# Designing an antibody against a Mutator family transposase

Target, a Mutator family transposase from Micrococcaceae (possibly one domain): MECNEEQHAVVSVINTLACKFPGRSRTDIEDAVCEEYSAFNSGPVRTMVPALVERAAIKRLQGIRV

Starting Fv, with heavy (HC) and light (LC) chains each numbered sequentially: VH: EVQLQQSGPELVKPGASVKMSCKASGYNFISRRMHWVKQKPGQGLEWIGFIIAFLDLIKYNEKFKGKATLTSDKSSSTAYMELSSLTSKDSAVYYCARLPTKFNPDDYWGQGTTLTVSS VL: DVLMTQTPLSLPVSLGDQASISCRSSQSLLLKDGTTNLEWYLQKPGQSPKLLIYKVSNRYSGVPDRFSGSGSGTDFTLKISRVEAEDLGVYYCFQFIYYTGTFGGGTKLEIK

All structures and binding effects here are computed rather than measured.

## Step 1: HC F103L/N104Y and LC D33T

HC F103 rests against target D28, D31, A32 and R60, and HC N104 hydrogen-bonds to E35. LC D33 forms a salt bridge with target R24 but lies near the like-charged D28. Is this variant expected to keep, gain or lose binding?

Result: Likely to lose binding, by a wide margin. No reliable pose emerges, and the starting design stays. Losing an aromatic ring and polar contacts together may be too much, but no substitution can be singled out.

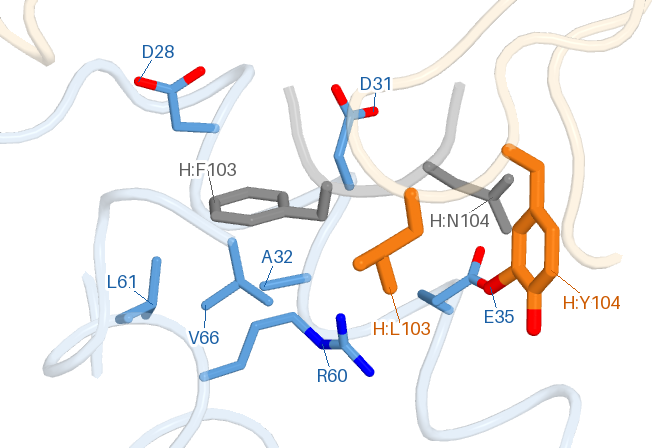
HC F103L/N104Y near target D28, E35 and R60, with old side chains gray, new ones orange and target residues blue. In every panel, a dashed line is a polar contact in that particular model; the text counts only contacts that most of the models share.

## Step 2: HC S31L/K102Y

HC S31 touches target Y37 and hydrogen-bonds to S38. HC K102 pairs with target D28, close to the positive R24. Is the variant predicted to bind better, worse or the same?

Result: Better, and it becomes the running best. HC L31 lies against target C34, Y37 and S38, while HC Y102 touches D28. HC R33 gains a salt bridge to target E30, though HC R32 loses its bridge to E35. Hydrophobic burial and relief of repulsion could both contribute.

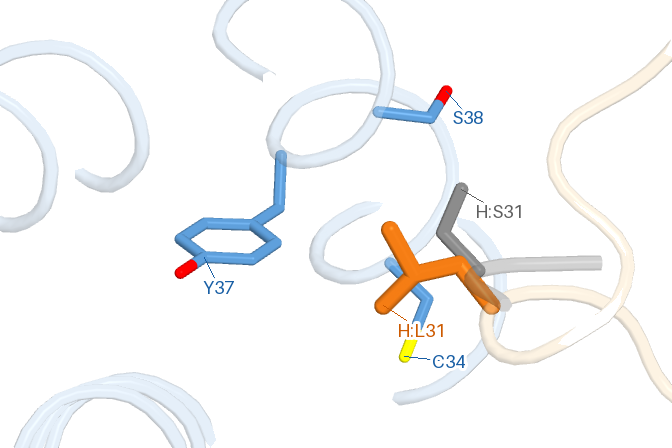
HC S31L beside target C34, Y37 and S38.

## Step 3: HC R33L/F103K and LC F96Y

HC R33 bridges target E30 and D31, HC F103 contacts D28, A32, R60 and L61, and LC F96 touches T27. Is this a predicted upgrade?

Result: No, a large downgrade, with no trustworthy pose. Leucine cannot form the arginine's salt bridges, and lysine would bring positive charge near target R60. Either might be responsible.

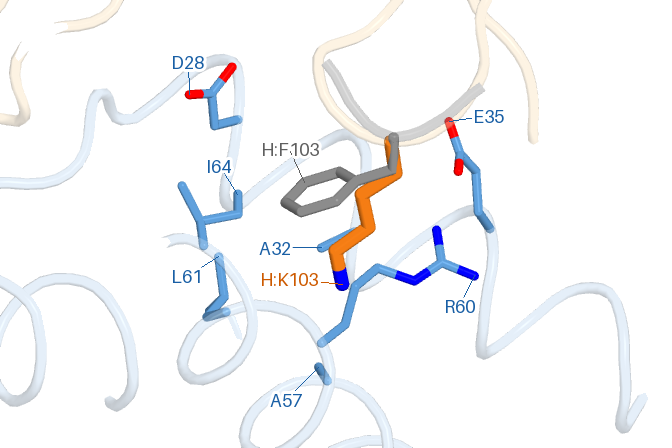
HC F103K, overlaid on the earlier pose, near target D28, A32, R60 and L61.

## Step 4: HC R33I/F54K/T101Y

HC R33 pairs with target E30 and D31. HC F54 lies against target E6, Q7, V10 and Y37, while HC T101 touches D31 and hydrogen-bonds to E35. What outcome for binding would you anticipate?

Result: A steep predicted decline, again without a dependable pose. Like step 3, this removes HC R33, suggesting that its charge matters. Burying a lysine or crowding in a tyrosine could also hurt.

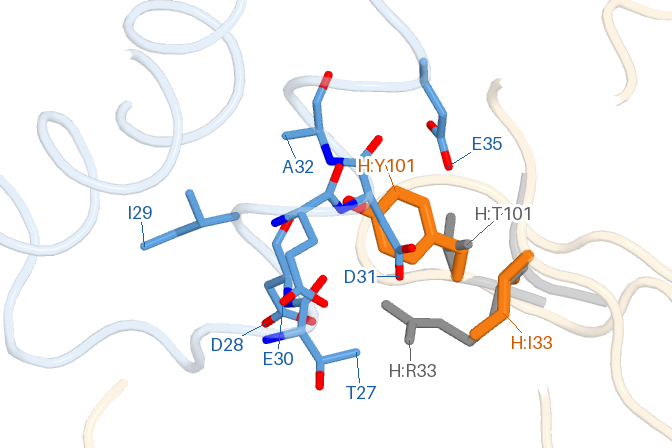
HC R33I/T101Y, overlaid on the earlier pose, near target E30, D31 and E35.

## Step 5: HC L55F/F103W and LC Y99A

HC L55 touches target I14 and C34, and HC F103 sits against D28, A32, R60 and L61. LC Y99 hydrogen-bonds to target E30. Should we expect binding to be kept, gained or lost?

Result: Likely to lose binding. HC F55 adds target V10 and V11, and HC W103 spreads to R24, D31 and E35, but LC A99 only grazes T27. Losing the E30 bond may outweigh the broader contact, or the bigger rings may fit poorly.

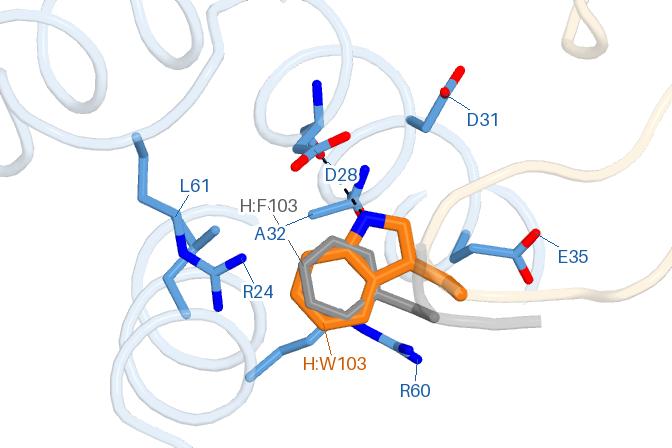
HC F103W among target R24, D28, E35 and R60.

## Step 6: HC I52F and LC K32G/D33G

HC I52 just brushes target E30. LC K32 touches target G23, and LC D33 pairs with R24 near D28. Is predicted binding better, worse or the same?

Result: Better, giving a new running best. HC F52 reaches target C34, and HC Y102 now hydrogen-bonds to the R65 backbone. LC G32 makes only light contact, while the LC G33 backbone bonds to target G23 and R24. The ring plausibly fills space beside the helix, and the glycines may let the loop settle closer.

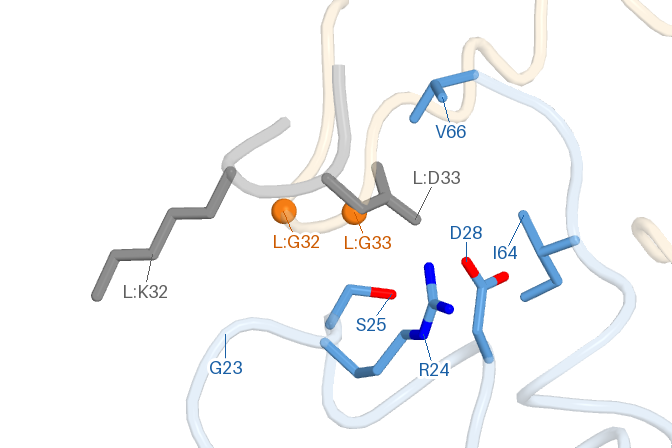
LC K32G/D33G beside target G23, R24 and S25.

## Step 7: HC L31V/F54L and LC G32K

HC L31 covers target C34, Y37 and S38, and HC F54 contacts Q7, V10, C34 and Y37. LC G32 skims target G23 to S25. Would this be an upgrade in modelled binding?

Result: No, more of a sidegrade, so the step 6 design stays. HC V31 keeps the same partners, HC L54 meets target Q7, V11 and Y37, and LC K32 bonds to the P22 and S25 backbone. Somewhat smaller hydrophobic residues seem tolerable, though the lysine could be compensating.

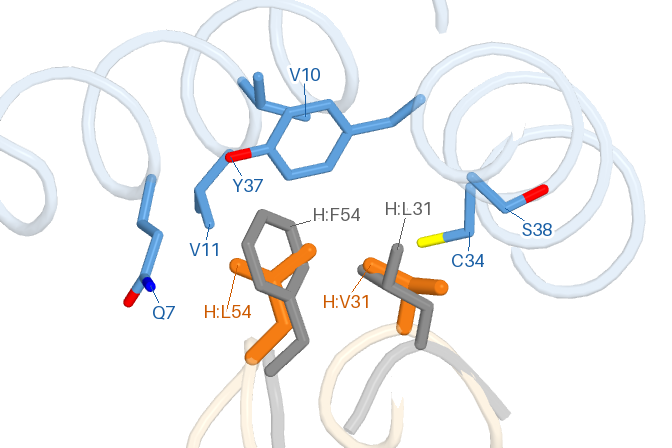
HC L31V/F54L near target Q7, V11, C34 and Y37.

## Step 8: LC G32K/G33D

LC G32 lightly touches the target loop, where LC G33 makes backbone hydrogen bonds with G23 and R24. What would you predict on restoring the original residues?

Result: Essentially no predicted change. LC K32 grazes target G23, and LC D33 regains both its R24 salt bridge and its uneasy proximity to D28. Since undoing both glycines costs little, HC I52F probably supplies most of the step 6 gain.

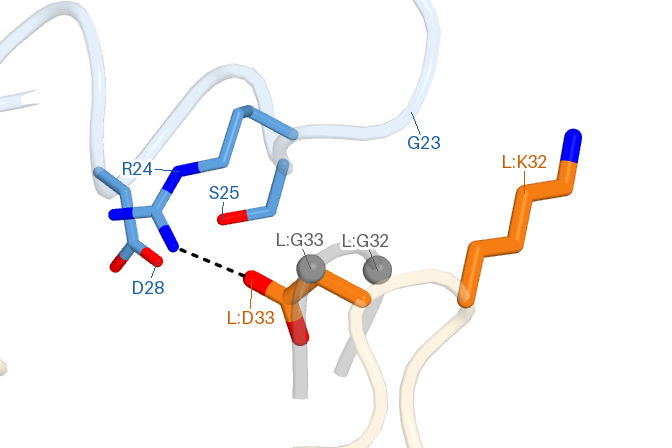
LC G32K/G33D near target G23, R24 and D28.

## Step 9: HC F54V/L55P

HC F54 lies across target Q7, V10, C34 and Y37, and HC L55 touches I14 and E30. Is the variant likely to keep, gain or lose binding?

Result: Likely to lose it. HC V54 retains target V10 and a backbone bond to Q7, while HC P55 hardly reaches V11. Shrinking both residues probably leaves this hydrophobic surface underfilled, and proline may distort the loop.

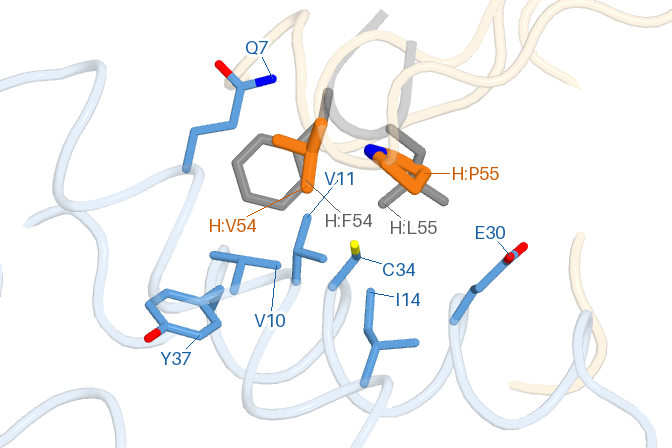
HC F54V/L55P facing target Q7, V10, I14 and Y37.

## Step 10: HC L31I/D56M/F103S

HC L31 contacts target C34, Y37 and S38, and HC D56 brushes Q7. HC F103 nestles among target D28, D31, A32, R60 and I64. Does computed binding come out better, worse or the same?

Result: Worse. HC I31 holds only target S38, and HC M56 remains peripheral. HC S103 hydrogen-bonds to target E35 and R60, but those bonds apparently cannot offset the packing lost at HC 31 and 103.

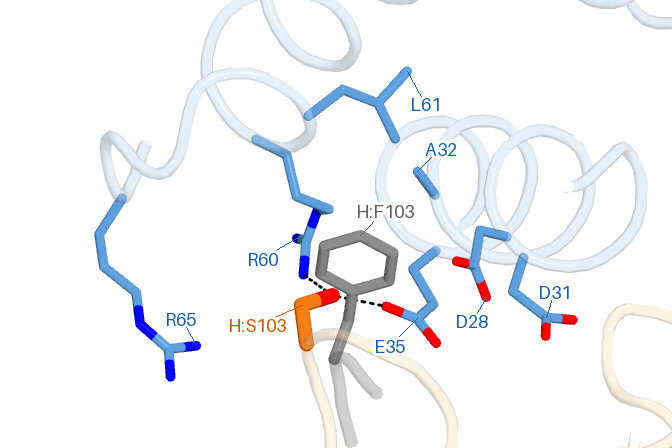
HC F103S near target D28, E35 and R60.

## Step 11: HC Y102K and LC G33D

HC Y102 touches target I64 and bonds to the R65 backbone, while LC G33 bonds to G23 and R24. Is restoring these charges a predicted upgrade?

Result: No, a sidegrade. HC K102 pairs with target D28 and LC D33 with R24, but each also approaches a like charge, so the effects may cancel. This hints that HC S31L matters more than HC K102Y in step 2.

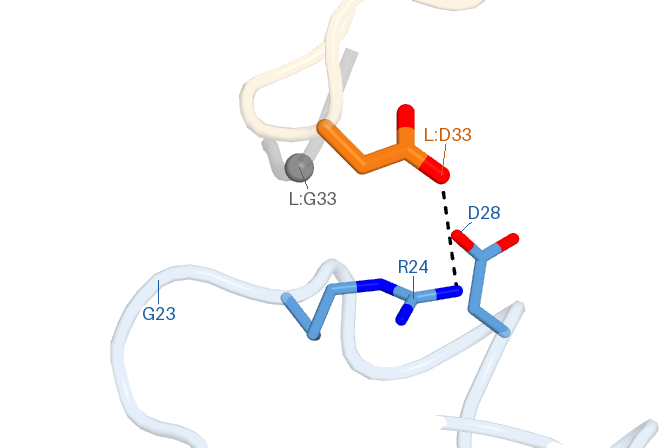
LC G33D beside target G23, R24 and D28.

## Step 12: LC G33K/G34R

LC G33 bonds through its backbone to target G23 and R24, and LC G34 grazes V66. What effect on binding would you anticipate?

Result: Essentially none is predicted. LC K33 finds no lasting partner, while LC R34 lies against target R24 and bridges to D28. The new salt bridge may simply replace the lost hydrogen bonds.

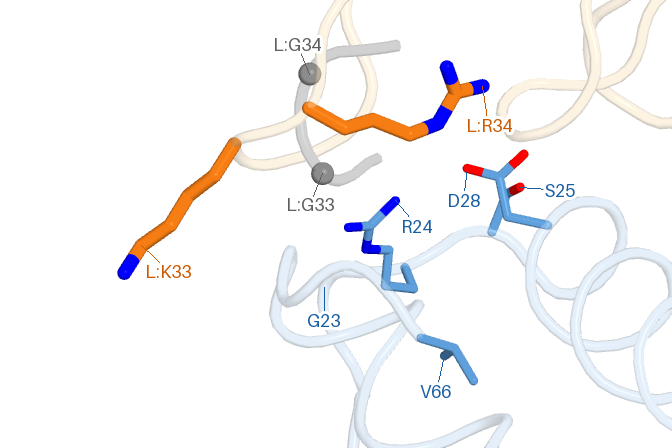
LC G33K/G34R near target R24, D28 and V66.

## Step 13: HC L31W/N104F

HC L31 sits against target C34, Y37 and S38, and HC N104 hydrogen-bonds to E35. Do you expect binding to hold, rise or fall?

Result: Likely to fall. HC W31 keeps the same partners, but HC F54 loses target C34 and Y37, perhaps through crowding. HC F104 touches target E35 and R60 without a hydrogen bond, another possible cost.

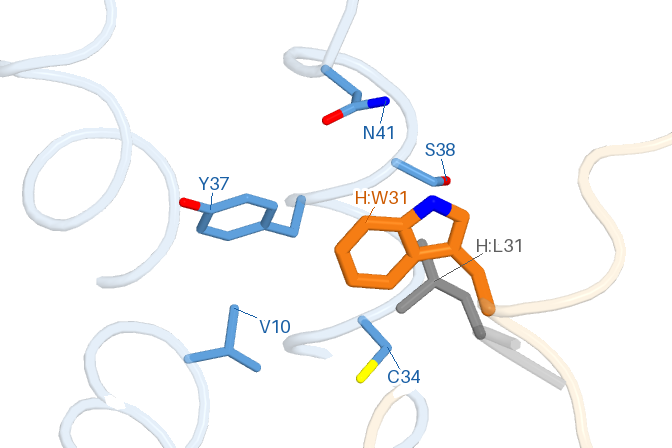
HC L31W against target C34, Y37 and S38.

## Step 14: HC D56E and LC Y99R

HC D56 makes slight contact with target Q7, and LC Y99 hydrogen-bonds to E30. Is predicted binding better, worse or the same as for the running best?

Result: About the same. HC E56 stays marginal. LC R99 forms a salt bridge with target E30, a benefit that repulsion from nearby R26 may offset.

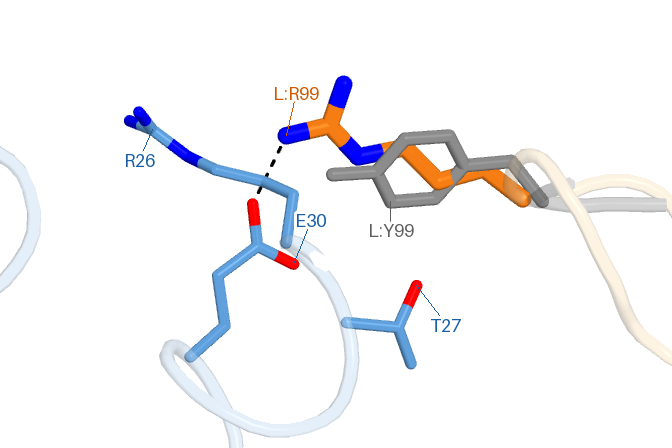
LC Y99R near target R26, T27 and E30.

## Step 15: HC R32L/F52S and LC Y99K

HC R32 pairs with target E35, HC F52 touches C34, and LC Y99 bonds to E30. Is this an expected upgrade?

Result: No, a downgrade. LC K99 bridges to target E30, but HC R33 loses its own bridge there. HC L32 touches target E35 without charge pairing, and HC S52 has no stable contact. The decline fits a role for HC F52 without isolating it.

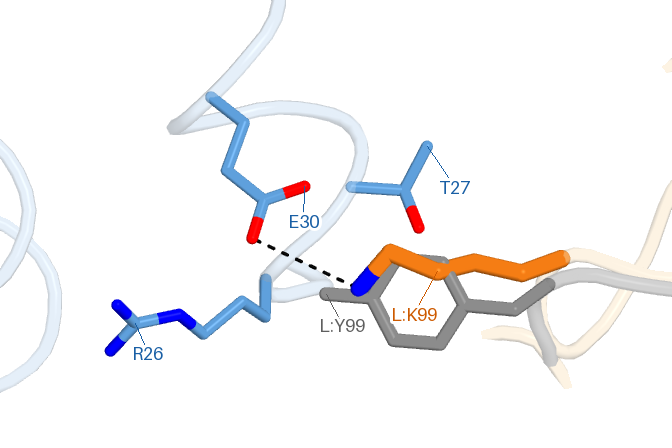
LC Y99K near target R26, T27 and E30.

## The overall best design

The step 6 design carries HC S31L/I52F/K102Y and LC K32G/D33G. It is predicted to bind far better than the start, with moderate confidence in its interface.

Final sequence: VH: EVQLQQSGPELVKPGASVKMSCKASGYNFILRRMHWVKQKPGQGLEWIGFIFAFLDLIKYNEKFKGKATLTSDKSSSTAYMELSSLTSKDSAVYYCARLPTYFNPDDYWGQGTTLTVSS VL: DVLMTQTPLSLPVSLGDQASISCRSSQSLLLGGGTTNLEWYLQKPGQSPKLLIYKVSNRYSGVPDRFSGSGSGTDFTLKISRVEAEDLGVYYCFQFIYYTGTFGGGTKLEIK

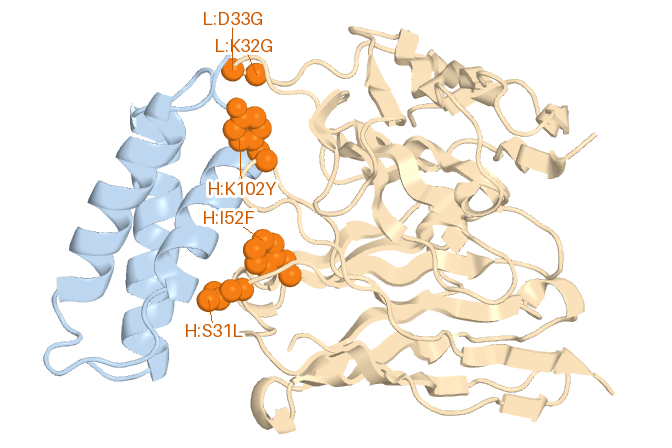
The final complex, with the target pale blue, the binder pale orange and side chains changed from the start as orange spheres.

## What this target wants

The predictions favor hydrophobic cover over target V10, I14, C34 and Y37: leucine or valine at HC 31, phenylalanine at HC 52, phenylalanine or leucine at HC 54, and leucine at HC 55. They also favor phenylalanine at HC 103, between target D28 and R60.

The target's acidic E30, D31 and E35 appear to want positive or hydrogen-bonding partners: arginine at HC 32 and 33, asparagine at HC 104, and tyrosine or arginine at LC 99. HC 102 and LC 32 to 34 are more permissive, and added charges near target R24 and D28 bring no predicted gain.

The models argue against removing HC R33, replacing HC F103, shrinking HC 54 and 55 together, or adding bulk merely for extra contact. Each warning rests on combined substitutions, so individual blame remains uncertain.